Designing a minibinder for the peroxide operon regulator

The surface this binder covers on the peroxide operon regulator is made mostly of loops and helices, with nonpolar side chains lying among charged and polar ones. The 85-residue binder meets it chiefly through its first helix.

Target sequence: MRADTKAKDVLPILQNAGLSKTPQRIAVLNILAKADEPINIAAMKQALKSKIGIDRVTLYRTLSLFKKHAIIREISSVNGTNYFELATLEHPVHPHFICRNCAKLSCLEPLTFSQASPLLTTDKDYSVEHIEINISGLCAGCRNATKLQKRSKNNANK

Starting binder: MTKEQTQRLFSDKLQIAYGILMTIKEKAKTLEEALELATELAKVVVKFYKENEKDMTKMNKRRAFRTLKDTLEYIAELKEAIAKQ

A model of the two together, with the target as the first chain:
């Protein structure tokens, strides 16, 4: 569901948030805009090494600033490694599937009106702070590997 | 709630609303169903904005206006298409 973004498209994101257009911020946003999937800090740092020198502390502070301004979403994985993606209207809040075995993260389709409309109302029973939809289990690759292992084990026992 | 938590919640809800618009465009079975759902969405977004506008940052106000604008444009397109059936 993600449209490709040109490099110049990230500048309005900073301007609309009232943030200075520093080379580090632009570089981080460009990586996020070009990514087809949510990306963790290690992969982001590697993608940045060839373009701009940014240390881990500065990257982490930049991501924290962007999260504070609702520019990005942070997605918690089952192994403690967090992923990040742009939080634009064109890339709206949507469910993610997280494989508990390989930690691969996949974007799922946005919810329909009937599924999502209750989330838009004011909650009388809760003080809602954040909405995130995560689904965990085994991805197709890991499920198939487990299936093949069971067949191999069963054949060996015969 | 902190100001940061409030803005994140507003951002989450506005993004959910925009995702609903995208799903209506992709999955509604008839123009009439799409129009009904888009009209309800517009009402929900207007209500959300009116209830929260003085607590919104400039960024979240822009997101609300963009969501409403795109929904209203889609409603206008649907009405024109229905009239031509």
């Amino acid at each position: 569901m993600r449209a490709d973004t040109k490099a110049k498209d990230v500048l309005p994101i900073l301007q609309n948030a009232g943030l200075s257009k520093t080379p580090q911020r632009i570089a981080v946003l460009n990586i996020l805009a070009k990514a087809d999937e949510p990306i963790n800090i290690a992969a982001m740092k590697q993608a940045l090494k060839s373009k701009i020198g940014i240390d881990r502390v500065t990257l982490y502070r930049t991501l924290s600033l962007f999260k504070k301004h609702a520019i990005i979403r942070e997605i918690s994985s089952v192994n403690g490694t967090n992923y990040f993606e742009l939080a634009t209207l064109e890339h709206p809040v949507h469910p993610h599937f997280i494989c508990r075995n390989c930690a691969k993260l996949s974007c799922l389709e946005p919810l329909t009106f009937s599924q999502a409309s209750p989330l838009l109302t004011t909650d009388k029973d809760y003080s809602v702070e954040h909405i995130e939809i995560n689904i965990s289990g085994l991805c197709a690759g890991c499920r198939n590997a487990t299936k093949l292992q069971k067949r191999s084990k069963n054949n060996a026992n015969k | 709630m902190t100001k940061e938590q409030t803005q994140r919640l507003f951002s989450d809800k506005l993004q959910i609303a925009y995702g609903i618009l995208m799903t209506i465009k992709e999955k509604a079975k008839t123009l009439e169903e799409a129009l009904e759902l888009a009209t309800e969405l517009a009402k929900v977004v207007v209500k959300f904005y009116k209830e929260n506008e003085k607590d919104m940052t400039k960024m979240n106000k822009r997101r609300a206006f963009r969501t409403l604008k795109d929904t209203l444009e889609y409603i206008a397109e649907l009405k024109e298409a229905i009239a031509k059936q």

All structures and outcomes here are computed predictions, and none has been confirmed by experiment. Each round mutates the reference, the best binder so far, and is compared with it. Only improvements carry forward.

Would aspartate 12 to leucine, with glutamine 15 to threonine, make binding worse or better?

Result: Neither, by prediction. Binder Leu12 trades hydrogen bonds to target His130 and Ile131 for packing against Arg73 and Val93, while binder Thr15 keeps a hydrogen bond to target Arg73. Gains and losses may cancel.

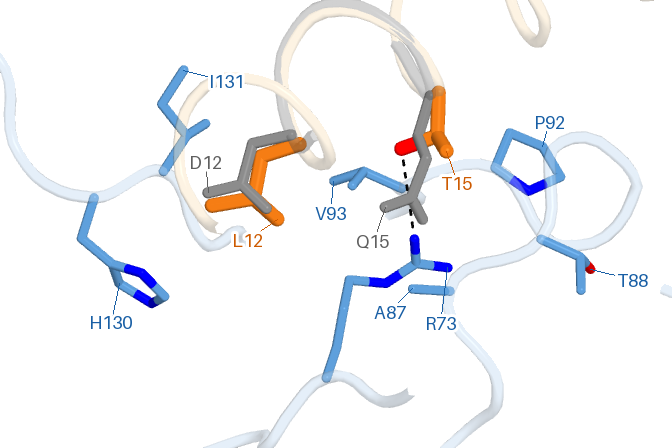
Aspartate 12 to leucine and glutamine 15 to threonine, old side chains gray and new orange, with target Arg73, Val93 and His130 in blue. These views use one predicted model apiece and draw its polar contacts as dashes; the discussion ignores those that don't recur across predictions.

How does glutamine 15 to valine, with alanine 17 to tyrosine, change affinity?

Result: Predicted affinity falls, and no reliable binding arrangement emerges. Valine's side chain cannot hydrogen-bond to target Arg73, and tyrosine may crowd target Leu120, which alanine only grazes. Either mutation could be responsible.

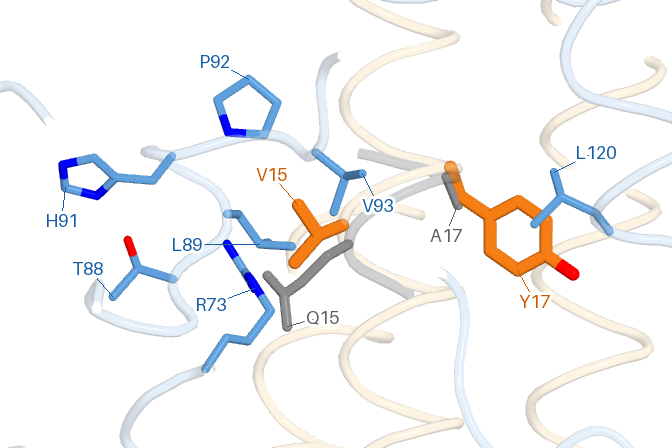
Glutamine 15 to valine and alanine 17 to tyrosine, with target Arg73, Pro92 and Leu120.

What does isoleucine 20 to lysine do to binding?

Result: It greatly impairs predicted binding. Binder Ile20, in the first helix, rests against target Phe113 and Ala116, and with lysine the binder cannot be placed reliably. Burying a charge against this nonpolar patch is probably costly.

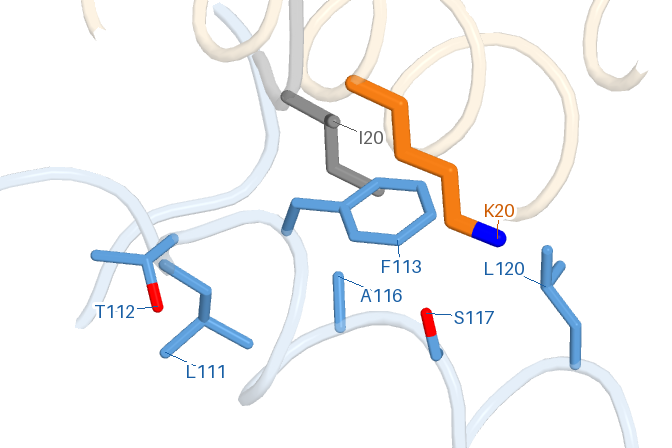
Isoleucine 20 to lysine, with target Phe113 and Ala116.

How does isoleucine 16 to leucine, with threonine 57 to proline, look for binding?

Result: Promising, as predicted binding improves, and both mutations enter the reference. Binder Leu16 touches the same nonpolar target residues as isoleucine: Val93, Leu119, Leu120 and Ile131. Binder position 57, in a loop, makes no lasting contact either way. Elsewhere, binder Lys13 gains a salt bridge to target Asp123. Leucine may fit better, but neither mutation is tested alone.

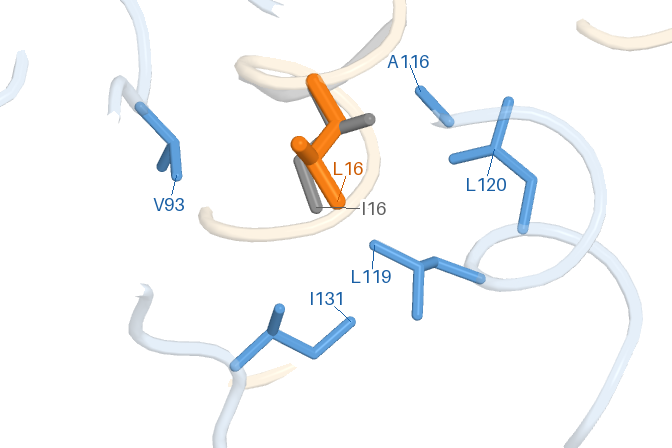
Isoleucine 16 to leucine, with target Val93, Leu119, Leu120 and Ile131.

Does arginine 8 to lysine, with isoleucine 20 to tryptophan, hurt or help?

Result: It hurts predicted binding badly, leaving no dependable model of the complex. In the reference, binder Arg8 hydrogen-bonds to target His130. Lysine might lose that bond, and tryptophan may be too bulky beside target Phe113, but this round cannot separate their effects.

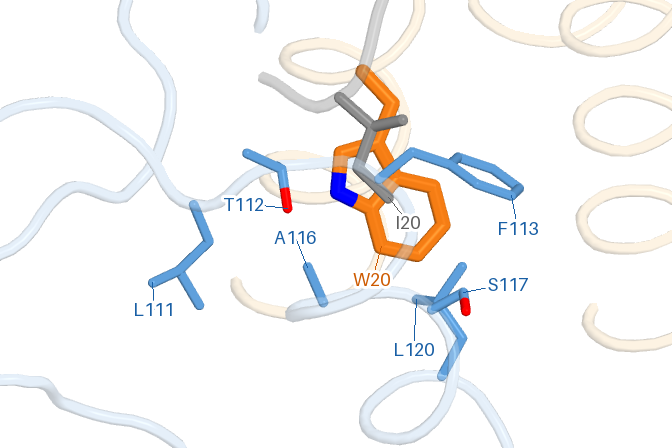
Isoleucine 20 to tryptophan, with target Phe113 and Ala116.

Would glutamate 4 to aspartate, with isoleucine 20 to asparagine, make binding worse or better?

Result: Worse, by prediction. Binder Asp4 still touches target Lys68, while binder Asn20 keeps target Phe113 but loses Ala116. The salt bridge to target Asp123 also disappears. A polar amide may suit the nonpolar patch poorly, though either mutation could contribute.

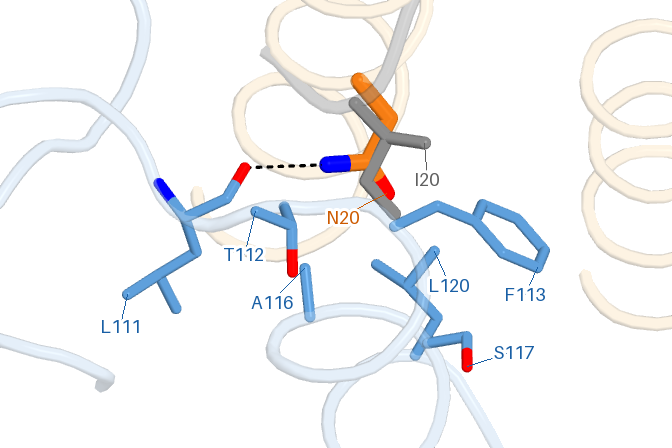
Isoleucine 20 to asparagine, with target Phe113 and Ala116.

How does glutamine 15 to histidine change affinity?

Result: Predicted affinity drops. Binder His15 keeps the hydrogen bonds to target Arg73 and the Ala87 backbone and adds contact with target Thr88 and Leu89, so its own contacts do not explain the drop. Binder Lys13 loses its salt bridge to target Asp123, which may matter.

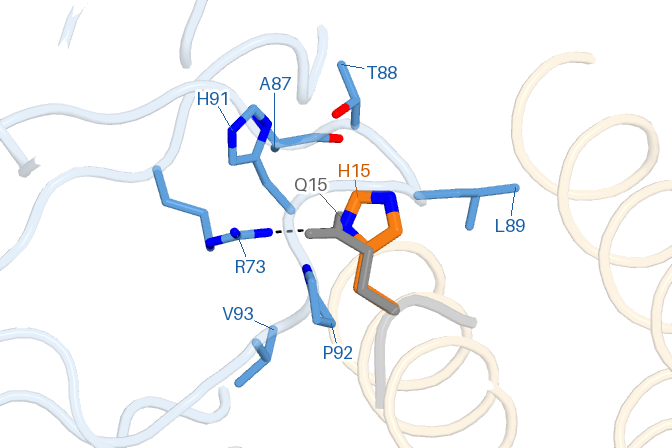
Glutamine 15 to histidine, with target Arg73, Ala87, Thr88 and Leu89.

What does threonine 67 to valine do to binding?

Result: It leaves predicted binding about the same, so threonine stays. In the binder's third helix, valine settles against target Leu89, which threonine only brushes. This extra nonpolar contact apparently adds little.

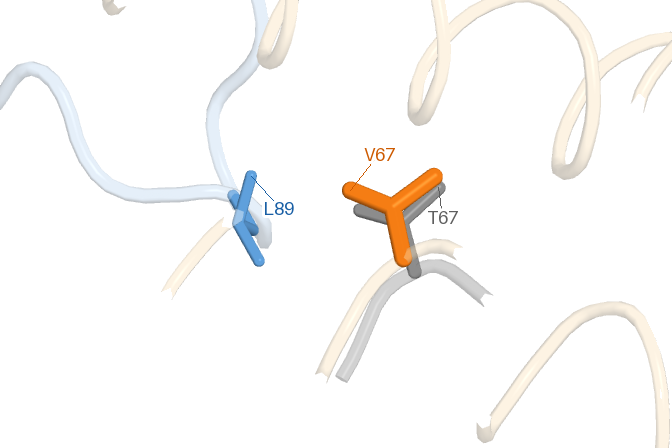
Threonine 67 to valine, with target Leu89.

How does isoleucine 20 to alanine look for binding?

Result: Promising, with better predicted binding, and this becomes the reference. Binder Ala20 keeps target Phe113 and gives up Ala116. Along the same helix, binder Gln15 gains a hydrogen bond to the target's Val93 backbone, and binder Ala17 and Thr23 gain contacts with target Leu120 and Pro110, respectively. A small nonpolar side chain may let the helix sit closer.

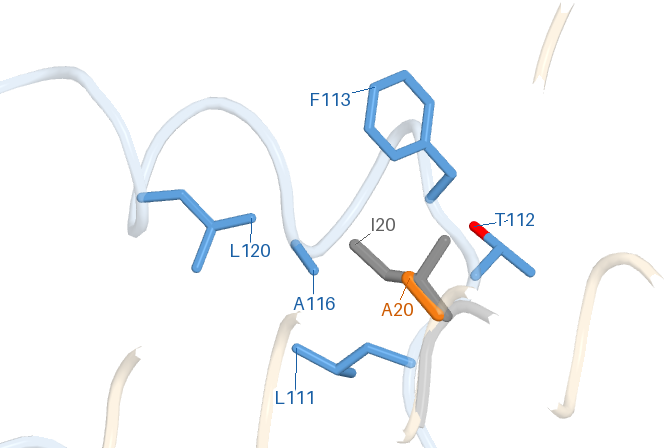
Isoleucine 20 to alanine, with target Phe113, Ala116 and Leu120.

Does glutamine 15 to alanine hurt or help?

Result: It hurts predicted binding. Binder Gln15 hydrogen-bonds to target Arg73 and the Val93 backbone while lying against the loop around Pro92. Alanine retains only the contact with target Pro92, probably lacking the reach and polarity for the rest.

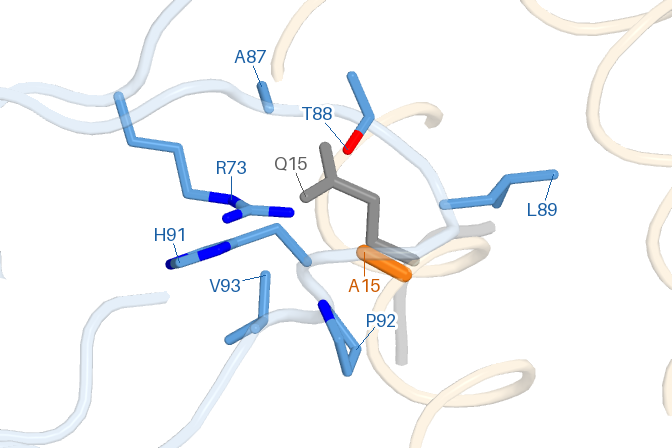
Glutamine 15 to alanine, with target Arg73, Pro92 and Val93.

Would glutamate 26 to lysine make binding worse or better?

Result: Better, by prediction, and the mutation joins the reference. Binder Glu26 has no stable partner on the target, whereas lysine forms a salt bridge with target Glu109. Reversing the charge near this acidic residue likely explains the gain.

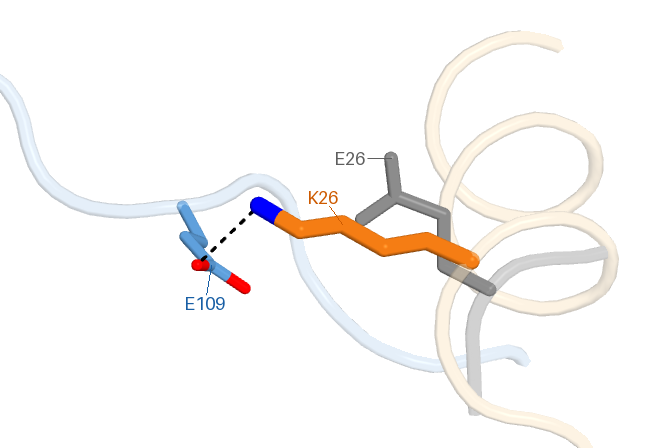
Glutamate 26 to lysine, with target Glu109.

How does arginine 62 to lysine change affinity?

Result: Predicted affinity is about unchanged, and arginine stays. From the third helix, binder Arg62 leans on target Asn16 and hydrogen-bonds to its backbone. Lysine also hydrogen-bonds to that residue, so it seems to do a similar job.

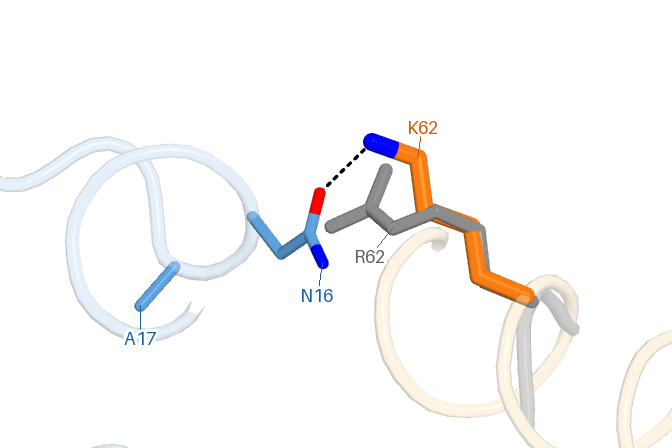
Arginine 62 to lysine, with the target's Asn16 and Ala17.

What does aspartate 12 to glutamate do to binding?

Result: It enhances predicted binding and is carried forward. Binder Glu12 preserves the hydrogen bonds to target His130 and the Ile131 backbone, and now also nestles against both residues and target Val93. The extra methylene group plausibly adds packing without sacrificing polar contacts.

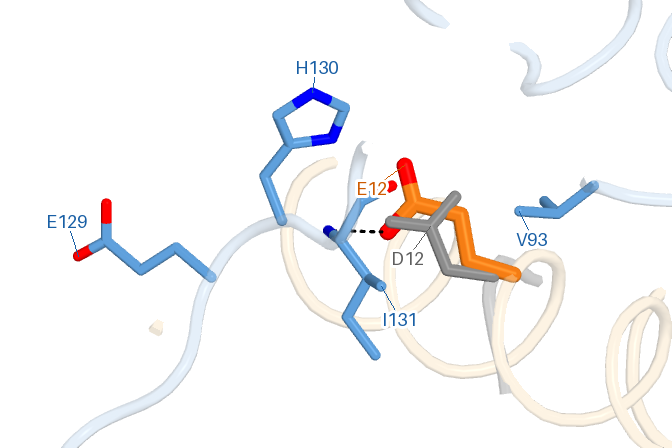
Aspartate 12 to glutamate, with target Val93, His130 and Ile131.

How does glutamine 15 to glutamate look for binding?

Result: Unremarkable, with predicted binding about level, so the reference stands. Binder Glu15 forms a salt bridge with target Arg73 but loses the hydrogen bond to the target's Ala87 backbone. The added attraction may just offset the loss of glutamine's hydrogen-bond donor.

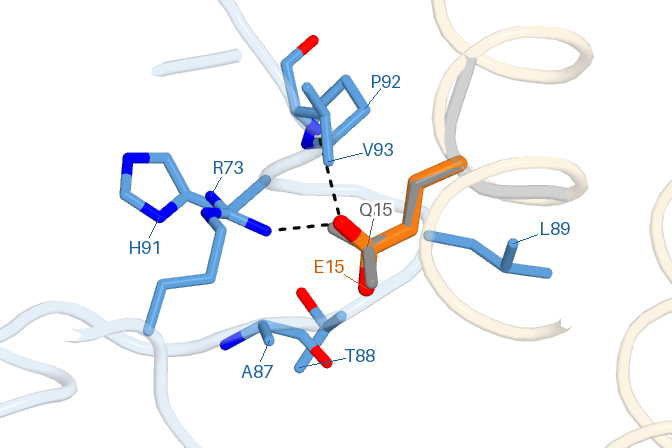
Glutamine 15 to glutamate, with target Arg73, Ala87 and Val93.

Does alanine 20 to methionine, with arginine 62 to asparagine, hurt or help?

Result: It hurts predicted binding severely. Binder Met20 reaches beyond target Phe113 to Ala116, Ser117 and Leu120, while binder Asn62 loses hold of target Asn16. Methionine may wedge the helix outward despite touching more residues, but the blame cannot be assigned to one mutation.

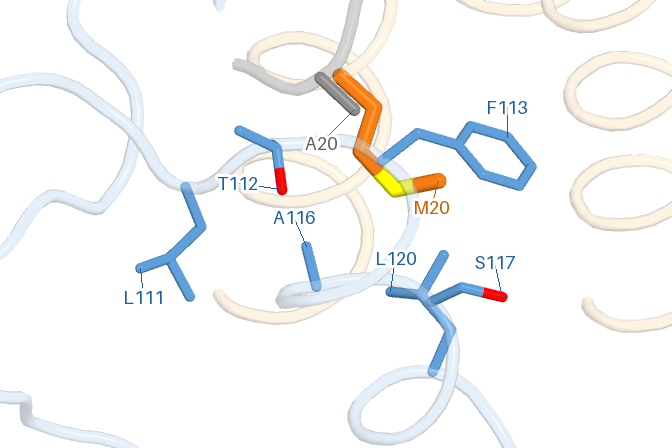
Alanine 20 to methionine, with target Phe113, Ala116, Ser117 and Leu120.

Would isoleucine 24 to phenylalanine make binding worse or better?

Result: Worse, by prediction. Both side chains only skim target Phe113. However, binder Thr23 loses its hydrogen bond to the target's Leu111 backbone, and binder Lys26 its salt bridge to target Glu109. The larger ring may shift this end of the first helix.

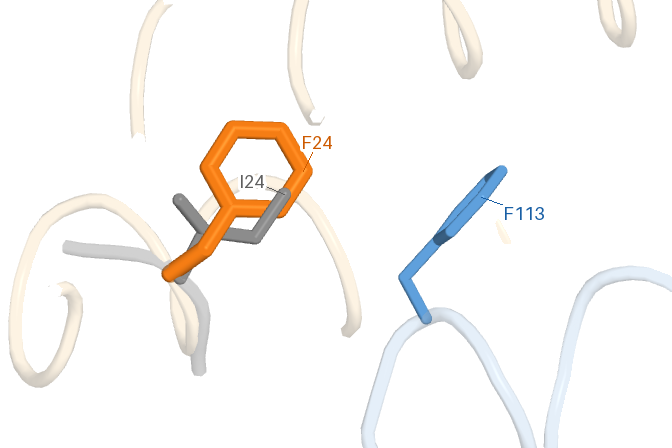
Isoleucine 24 to phenylalanine, with target Phe113.

How does lysine 13 to tyrosine change affinity?

Result: Predicted affinity falls sharply. Binder Tyr13 still lies against target Leu120 and Ile131, but its neutral ring cannot replace lysine's salt bridge to target Asp123. The lost charge, perhaps along with the added bulk, is the likely cause.

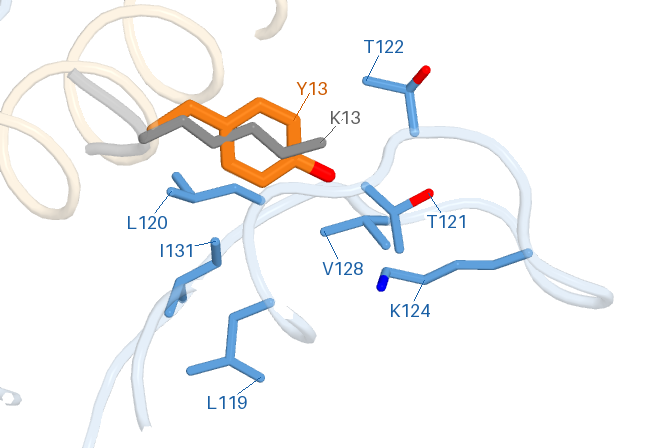
Lysine 13 to tyrosine, with target Leu120 and Ile131.

The best design overall comes from round 13 and is predicted to bind far better than the start. It carries aspartate 12 to glutamate, isoleucine 16 to leucine, isoleucine 20 to alanine, glutamate 26 to lysine and threonine 57 to proline.

Final binder: MTKEQTQRLFSEKLQLAYGALMTIKKKAKTLEEALELATELAKVVVKFYKENEKDMPKMNKRRAFRTLKDTLEYIAELKEAIAKQ

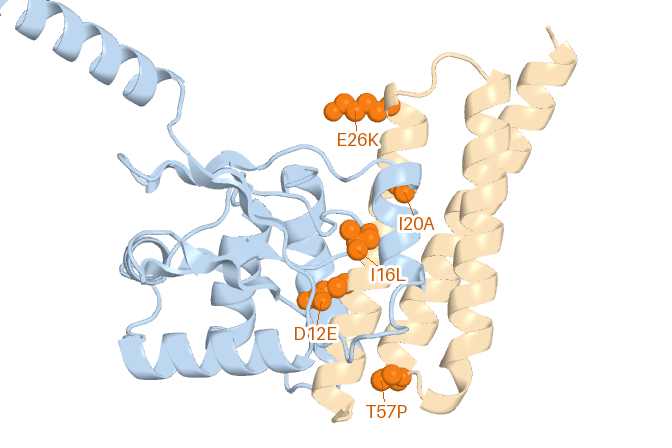
The final complex, with the target pale blue, the binder pale orange and side chains that differ from the start as orange spheres.

The predictions favor a first helix with a nonpolar middle and well-matched polar contacts on either side. In the middle, binder Leu16 meets target Val93, Leu119 and Ile131, and binder position 20 does best with small, nonpolar alanine against target Phe113. The favored polar residues on the binder are glutamate at 12 for target His130 and Ile131, lysine at 13 for target Asp123, glutamine or glutamate at 15 for target Arg73, and lysine at 26 for target Glu109. The third helix accepts arginine or lysine at 62 and threonine or valine at 67.

On the binder, the predictions argue against lysine at 20, tyrosine at 13, alanine or histidine at 15, and phenylalanine at 24. Asparagine, methionine and tryptophan at 20 also look risky, although each appears only alongside a second mutation.